Engineer: The target is a bacterial AraC family transcriptional regulator: MREGGHRFERVRDYLHDNYMHPVTLDELARVASLSPWHFQRQFKAHFHVTPHQMLMAIRLWRAKAFLTLGMPAADVAAATGLTDQSHLTRAFTHRYGITPVRYQKQVYPR

The starting nanobody, numbered sequentially along its chain, is: QVQLVESGGGLVQAEGSLRLSCLVSGDTSGAFILGWYRQAPGKQREFVARIYIDGVKYYADSVRGRFTISKDNSKKTLYLQMGSLQPEDTAVYYCRLRSRGDYWGQGTQVTVSS

A model of the two together, with the target as the first chain:
Amino acid sequence: MREGGHRFERVRDYLHDNYMHPVTLDELARVASLSPWHFQRQFKAHFHVTPHQMLMAIRLWRAKAFLTLGMPAADVAAATGLTDQSHLTRAFTHRYGITPVRYQKQVYPR
Amino acid sequence: QVQLVESGGGLVQAEGSLRLSCLVSGDTSGAFILGWYRQAPGKQREFVARIYIDGVKYYADSVRGRFTISKDNSKKTLYLQMGSLQPEDTAVYYCRLRSRGDYWGQGTQVTVSS
């Protein structure tokens, strides 16, 4: 049993609850009660991804849900904390192999 | 404006059950996440459960299998059904709504006696 796991679970929960806004390394390190240096190293050792990689995965996962519910792609970037629609399109396509607009046409009736 | 009002807290014996309610009023369009948090004396506020706009639910490991989050859109109410309660579940429980904004209720005390 890994005794330090609770702090990293708190960080993961924090990311899930706050993905729609800018999130800083210092902010996450405070949630974990670690310095930023120790936080980055220990987070990656625990989850095998960086904090930014996890945040992006969460954002794209929620973007897919918003598209399925019919939110226009232009609005999805803001709702998921991505910089703009171009950033959303590039990141979404890289992860899912299809553009957000094309994905939405397949899953949302209209 | 969004307002959140929790109710249903109280004193209960270990292994007992409680159902918390959170009445949501105001404009809830665009609510991305509804959730429950708790804070025991001297501890950081911690995540308990969340339900996303598409209905996906997630629980903290410490409550998985014992607590159930749900919502009733017609009553504008979020619920937390708490079973198999233990003294370590003693805390003030808060309802939270995440949209473009971040809204919290005032909290309801849950006390679990041995």

Analyst: All structures and mutation effects here are computed predictions, not measurements.

Engineer: How does Ile33→Val + Asp54→Tyr + Val56→Ala + Tyr58→Lys affect the thermodynamic favourability of binding?

Analyst: It is predicted to fall sharply. In the starting design, CDR1's Ile33 rests against target Asp17. In CDR2, Asp54 forms a salt bridge with target Arg62, Val56 touches target Trp61, and Tyr58 hydrogen-bonds to target Arg12. The variant has no reliable placement. Losing a charge pair and putting lysine near an arginine could both hurt, but the mutations can't be separated.

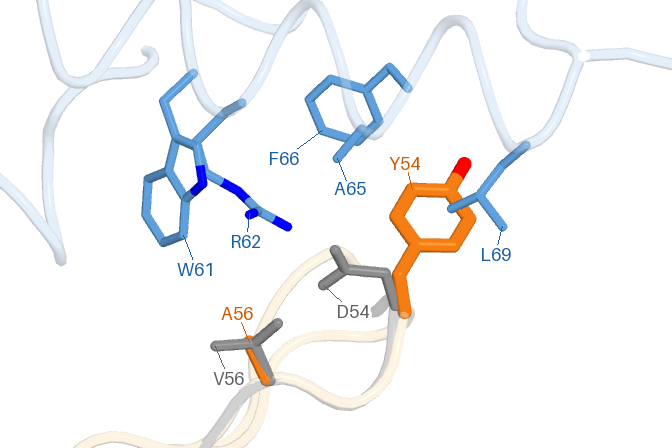
Asp54→Tyr and Val56→Ala overlaid on the earlier pose near target Trp61, Arg62 and Phe66, with old side chains gray, new ones orange and target residues blue. Here and below, any dashes link polar atoms that lie close in one sampled model; the text counts only contacts that most of the models share.

Engineer: Would Arg50→Asp make a stronger or weaker binder?

Analyst: A much weaker one, by prediction. CDR2's Arg50 forms salt bridges with target Asp13 and Asp17, hydrogen-bonds to the Asp13 backbone and lies against target His16. Aspartate brings negative charge to this acidic patch, which may explain why no convincing complex emerges.

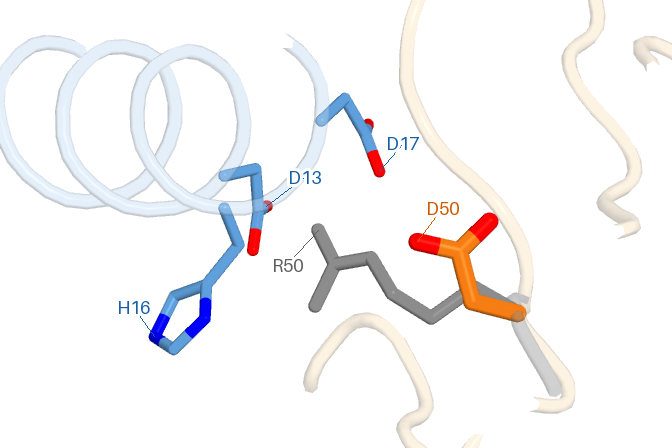
Arg50→Asp overlaid on the earlier pose beside target Asp13, His16 and Asp17.

Engineer: What does Arg50→Gly + Tyr58→Phe do to binding?

Analyst: It greatly weakens predicted binding, leaving the pose uncertain. Glycine removes the side chain that engages the target's aspartates, and phenylalanine lacks the hydroxyl for bonding to target Arg12. Either may matter, though trouble without any added negative charge suggests the arginine itself is valuable.

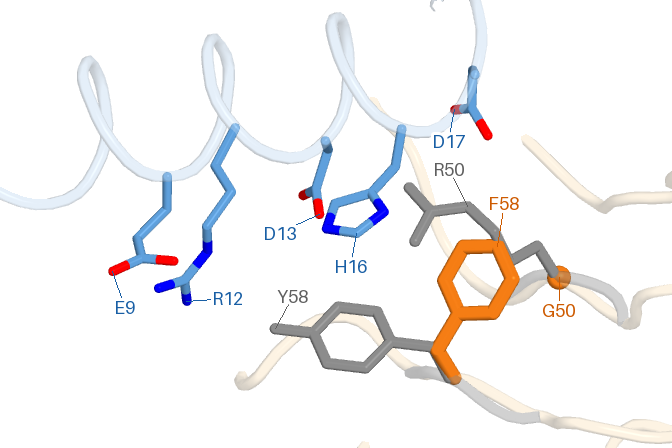
Arg50→Gly and Tyr58→Phe overlaid on the earlier pose near target Arg12, Asp13, His16 and Asp17.

Engineer: Does the Arg96→His variant hold the target as well as before?

Analyst: No, its predicted hold is far poorer, with no dependable pose. CDR3's Arg96 only grazes target Asp17 and Asn18, so direct contacts explain little. The shorter, mostly neutral histidine may give up a useful attraction to the acidic patch.

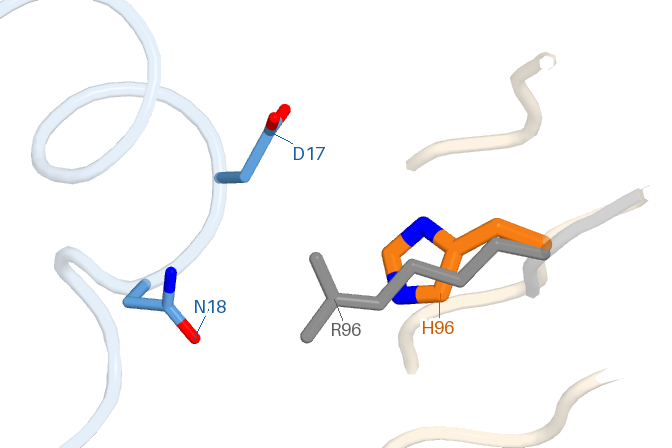
Arg96→His overlaid on the earlier pose near target Asp17 and Asn18.

Engineer: How favourable is binding with Ile33→Phe?

Analyst: More favourable in the prediction, so this becomes the incumbent. Like isoleucine, the ring sits against target Asp17, and framework Tyr37 now presses on that residue too. The binder loses Arg50's salt bridge to target Asp13 and Arg100's backbone hydrogen bond to target His21. A broader side chain perhaps fits well enough to outweigh those losses.

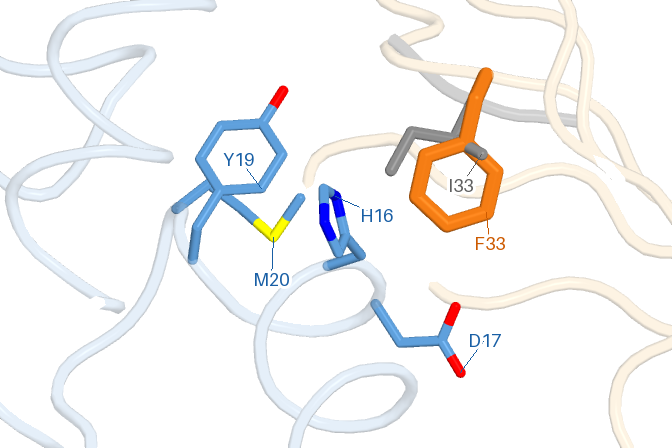
Ile33→Phe beside target His16, Asp17, Tyr19 and Met20.

Engineer: Is the binder stronger or weaker with Ile53→Leu + Val56→Leu added?

Analyst: Far weaker, as modelled. In the incumbent, CDR2's Ile53 meets target Phe66 and Val56 meets target Trp61. Both stay hydrophobic, yet the binder finds no reliable position. Shape may be the issue, since leucine branches farther from the backbone and is larger than valine.

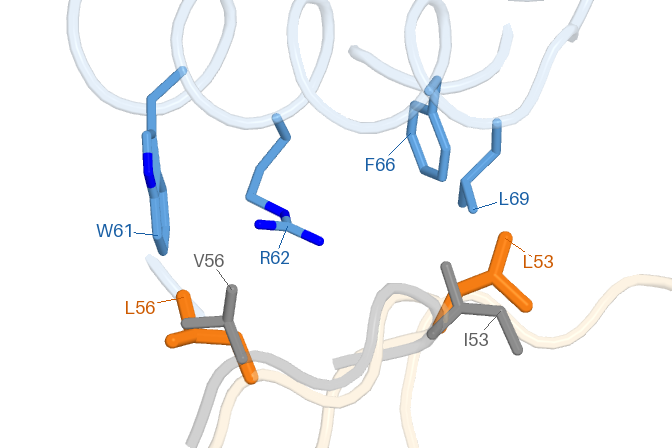
Ile53→Leu and Val56→Leu near target Trp61, Arg62, Phe66 and Leu69.

Engineer: What happens to binding with Tyr52→Phe + Tyr58→Arg + Arg96→Thr + Ser99→Tyr?

Analyst: It is expected to weaken greatly, and the pose is unresolved. CDR2's Tyr52 hydrogen-bonds to target His16 while lying against target Trp61 and Arg62, and the incumbent's Arg96 pairs with target Asp17. The replacements can make neither that hydrogen bond nor that salt bridge. Binder Tyr58 only brushes target Arg12, and Ser99 has no lasting contact, but neither mutation can be cleared.

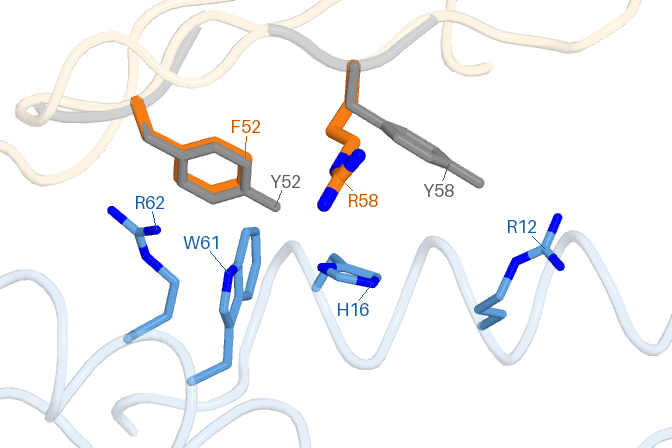
Tyr52→Phe and Tyr58→Arg overlaid on the earlier pose near target Arg12, His16, Trp61 and Arg62.

Engineer: Does Phe33→Trp + Asp54→Leu preserve the hold on the target?

Analyst: No, the predicted hold is much worse, with no trustworthy placement. Binder Asp54 touches target Ala65 and Leu69, which might suit leucine, but leucine cannot pair with target Arg62. Tryptophan could also crowd target Asp17 where phenylalanine fits.

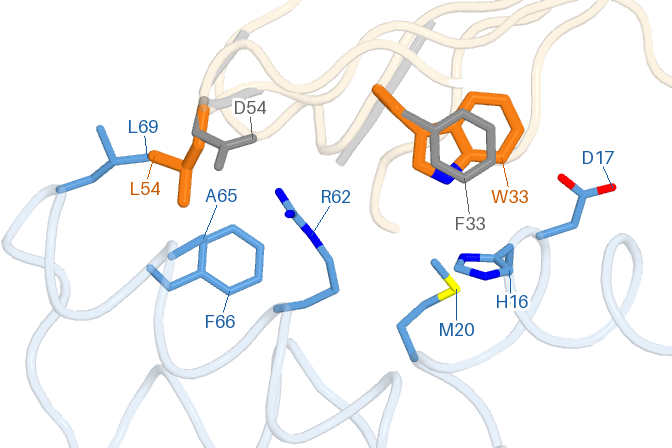
Phe33→Trp and Asp54→Leu overlaid on the earlier pose near target Asp17, Arg62, Ala65 and Leu69.

Engineer: How does the favourability of binding change with Phe32→Leu + Phe33→Met + Tyr52→Glu + Asp54→Ser?

Analyst: It drops steeply in the prediction, and the binder docks differently. CDR1's Phe32 covers target Met20, Phe66 and Ala79, whereas Leu32 meets Ala65, Phe66 and Leu69. Binder Glu52 takes over the salt bridge to target Arg62 but lacks tyrosine's contacts with target His16 and Trp61. Binder Met33 and Ser54 make no persistent contact. Relocating the charge pair apparently cannot make up for the rest.

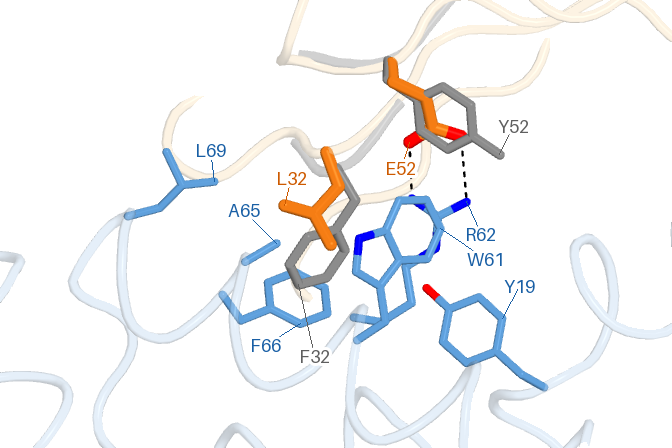
Phe32→Leu and Tyr52→Glu, with the old binder overlaid on the new pose, near target Trp61, Arg62, Ala65, Phe66 and Leu69.

Engineer: Would you call Phe32→Trp alone stronger or weaker?

Analyst: Much weaker, according to the prediction. Tryptophan keeps the contacts with target Met20, Phe66 and Ala79, and binder Tyr58 gains a hydrogen bond to target Asp13 and contact with His16. However, binder Phe33 leaves target Asp17, and CDR3's Arg98 loses its hydrogen bond to target Asn18. The larger ring may shift its neighbours in this setting, though the contacts don't explain so large a drop.

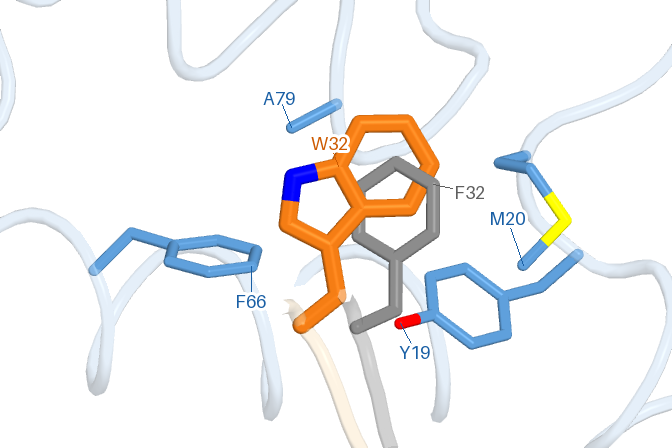
Phe32→Trp beside target Tyr19, Met20, Phe66 and Ala79.

Engineer: What does Asp54→Ala + Arg98→Ser do to binding?

Analyst: Computed binding weakens severely, and no clear pose remains. Alanine gives up the salt bridge to target Arg62. Serine probably cannot reach as Arg98 does to bond with target Asn18 and the Asp17 backbone while resting on Met20. Either loss could be responsible.

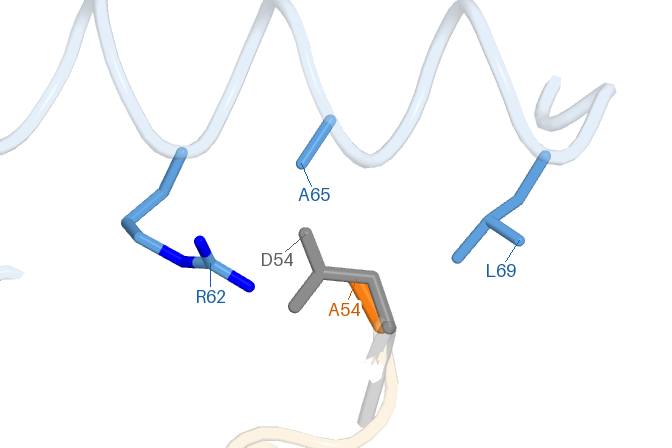
Asp54→Ala overlaid on the earlier pose near target Arg62, Ala65 and Leu69.

Engineer: Does the Phe32→Leu + Tyr58→Asn variant hold on as well as the incumbent?

Analyst: Yes, it is predicted to hold better, and it becomes the incumbent, with Phe33 retained. Leu32 keeps target Met20 and Phe66 but lets go of Ala79. Asn58 skims target His16 where tyrosine skimmed Arg12. Binder Ile53 now reaches target Leu69, and Arg100 gains hydrogen bonds with target His21 and the Met20 backbone. The smaller side chains may let the loops settle closer, though neither earns the credit alone.

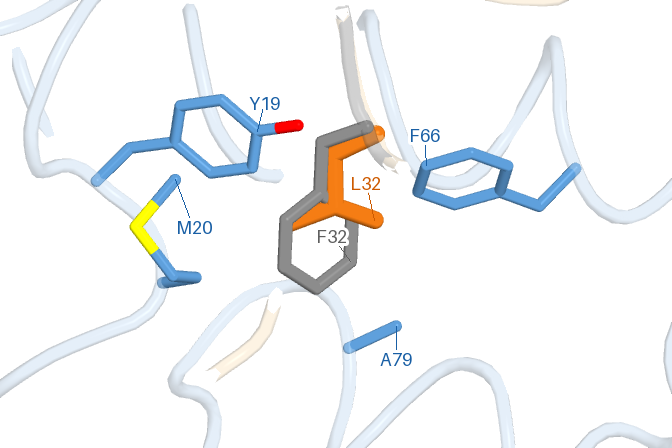
Phe32→Leu beside target Tyr19, Met20, Phe66 and Ala79.

Engineer: How is the favourability of binding affected by Leu32→Asn + Arg50→Leu + Ile53→Val + Arg96→Leu?

Analyst: The predicted decline is large, with no credible pose. Both binder arginines had salt bridges to target Asp17, which leucines cannot make. Asparagine puts a polar group against target Met20 and Phe66, while valine offers less surface to target Phe66 and Leu69. Any of these could contribute.

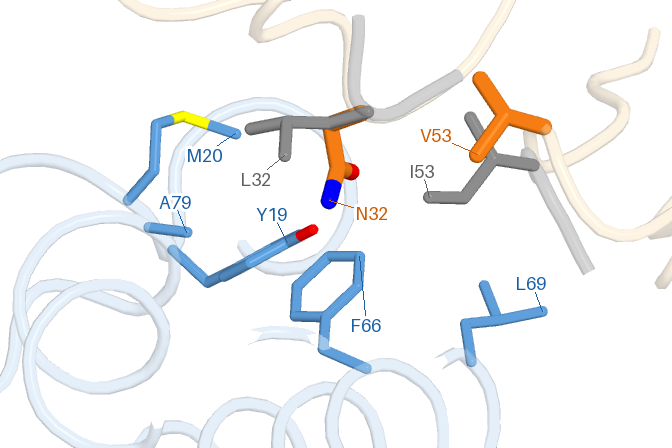
Leu32→Asn and Ile53→Val overlaid on the earlier pose near target Met20, Phe66, Leu69 and Ala79.

Engineer: Does Tyr52→Lys + Arg100→Tyr give a stronger or weaker binder?

Analyst: The modelled binder is far weaker and cannot be placed with confidence. Lysine replaces the ring against target Trp61 with a positive charge near target Arg62. In CDR3, tyrosine is unlikely to reproduce Arg100's hydrogen bonds to the target backbone at Met20 and Ala78.

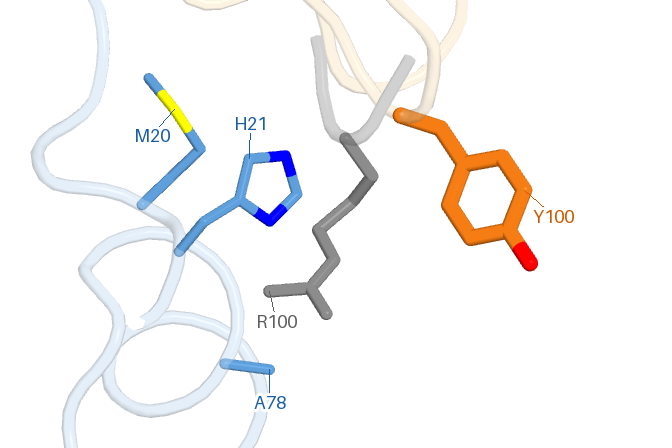
Arg100→Tyr overlaid on the earlier pose near target Met20, His21 and Ala78.

Engineer: What does Tyr52→Leu do by itself?

Analyst: It weakens predicted binding a great deal. Leucine still touches target Trp61 and Arg62, but the hydrogen bond to target His16 disappears, as does binder Arg100's bond to the target's Met20 backbone. Hydrophobic contact alone seems insufficient here. Designs with phenylalanine, glutamate or lysine at this position also fare badly, albeit alongside other mutations.

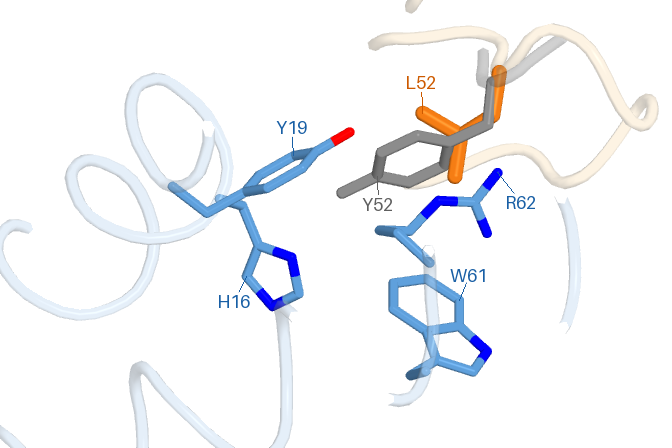
Tyr52→Leu beside target His16, Tyr19, Trp61 and Arg62.

Engineer: With Thr28→Ile + Gly30→Leu + Leu32→Trp + Val56→Ala, does the binder hold on as well as before?

Analyst: Yes, and better in the prediction, making it the incumbent. Trp32 regains target Ala79 while keeping Met20 and Phe66, and Ala56 still touches target Trp61. Binder Phe33 gains contact with target Met20, and Asp61 with target Glu9. Binder Arg98 loses its hydrogen bonds to target Asp17 and Asn18, and Arg100 its bond to Met20. CDR1's Ile28 and Leu30, like their predecessors, have no stable target contact. Since Trp32 hurt earlier, its value probably depends on context, perhaps a reshaped CDR1 or the smaller residues at binder positions 56 and 58.

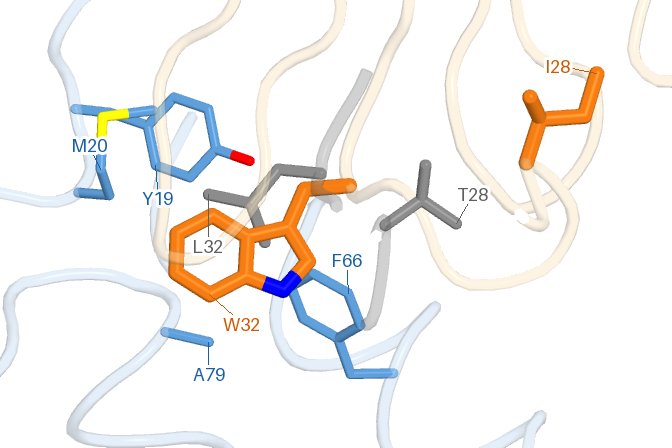
Leu32→Trp and Thr28→Ile, with target Tyr19, Met20, Phe66 and Ala79.

Engineer: Which design is best overall?

Analyst: This incumbent, which is predicted to bind far better than the start and has a confidently modelled interface. It carries Thr28→Ile + Gly30→Leu + Phe32→Trp + Ile33→Phe + Val56→Ala + Tyr58→Asn.

Its sequence is: QVQLVESGGGLVQAEGSLRLSCLVSGDISLAWFLGWYRQAPGKQREFVARIYIDGAKNYADSVRGRFTISKDNSKKTLYLQMGSLQPEDTAVYYCRLRSRGDYWGQGTQVTVSS

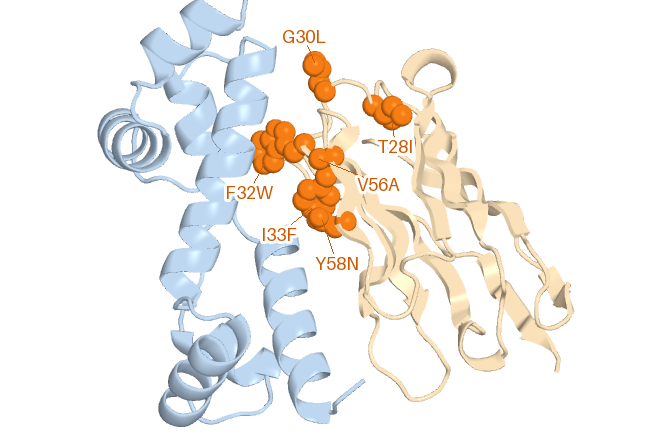
The final complex, with the target pale blue, the binder pale orange and side chains that differ from the start as orange spheres.

Engineer: What does this target want from a binder?

Analyst: The predictions favour arginines at binder positions 50 and 96 facing target Asp17, supported by framework Tyr37, with Phe47 against target Asp13. They also favour binder Tyr52, which combines a hydrogen bond to target His16 with ring contact on Trp61 and Arg62. Binder Asp54 pairs with that arginine, although it is never mutated alone.

The target's Met20, Phe66, Leu69 and Ala79 appear to want nonpolar cover from binder Phe33, Ile53 and a hydrophobic residue at 32, whose best size depends on its neighbours. Smaller side chains are accepted at binder positions 56 and 58, where Asn58 ends up hydrogen-bonded to target His16.

The predictions argue against removing positive charge near the target's aspartates, giving up the tyrosine at 52 or the aspartate at 54, and assuming that hydrophobic side chains are interchangeable.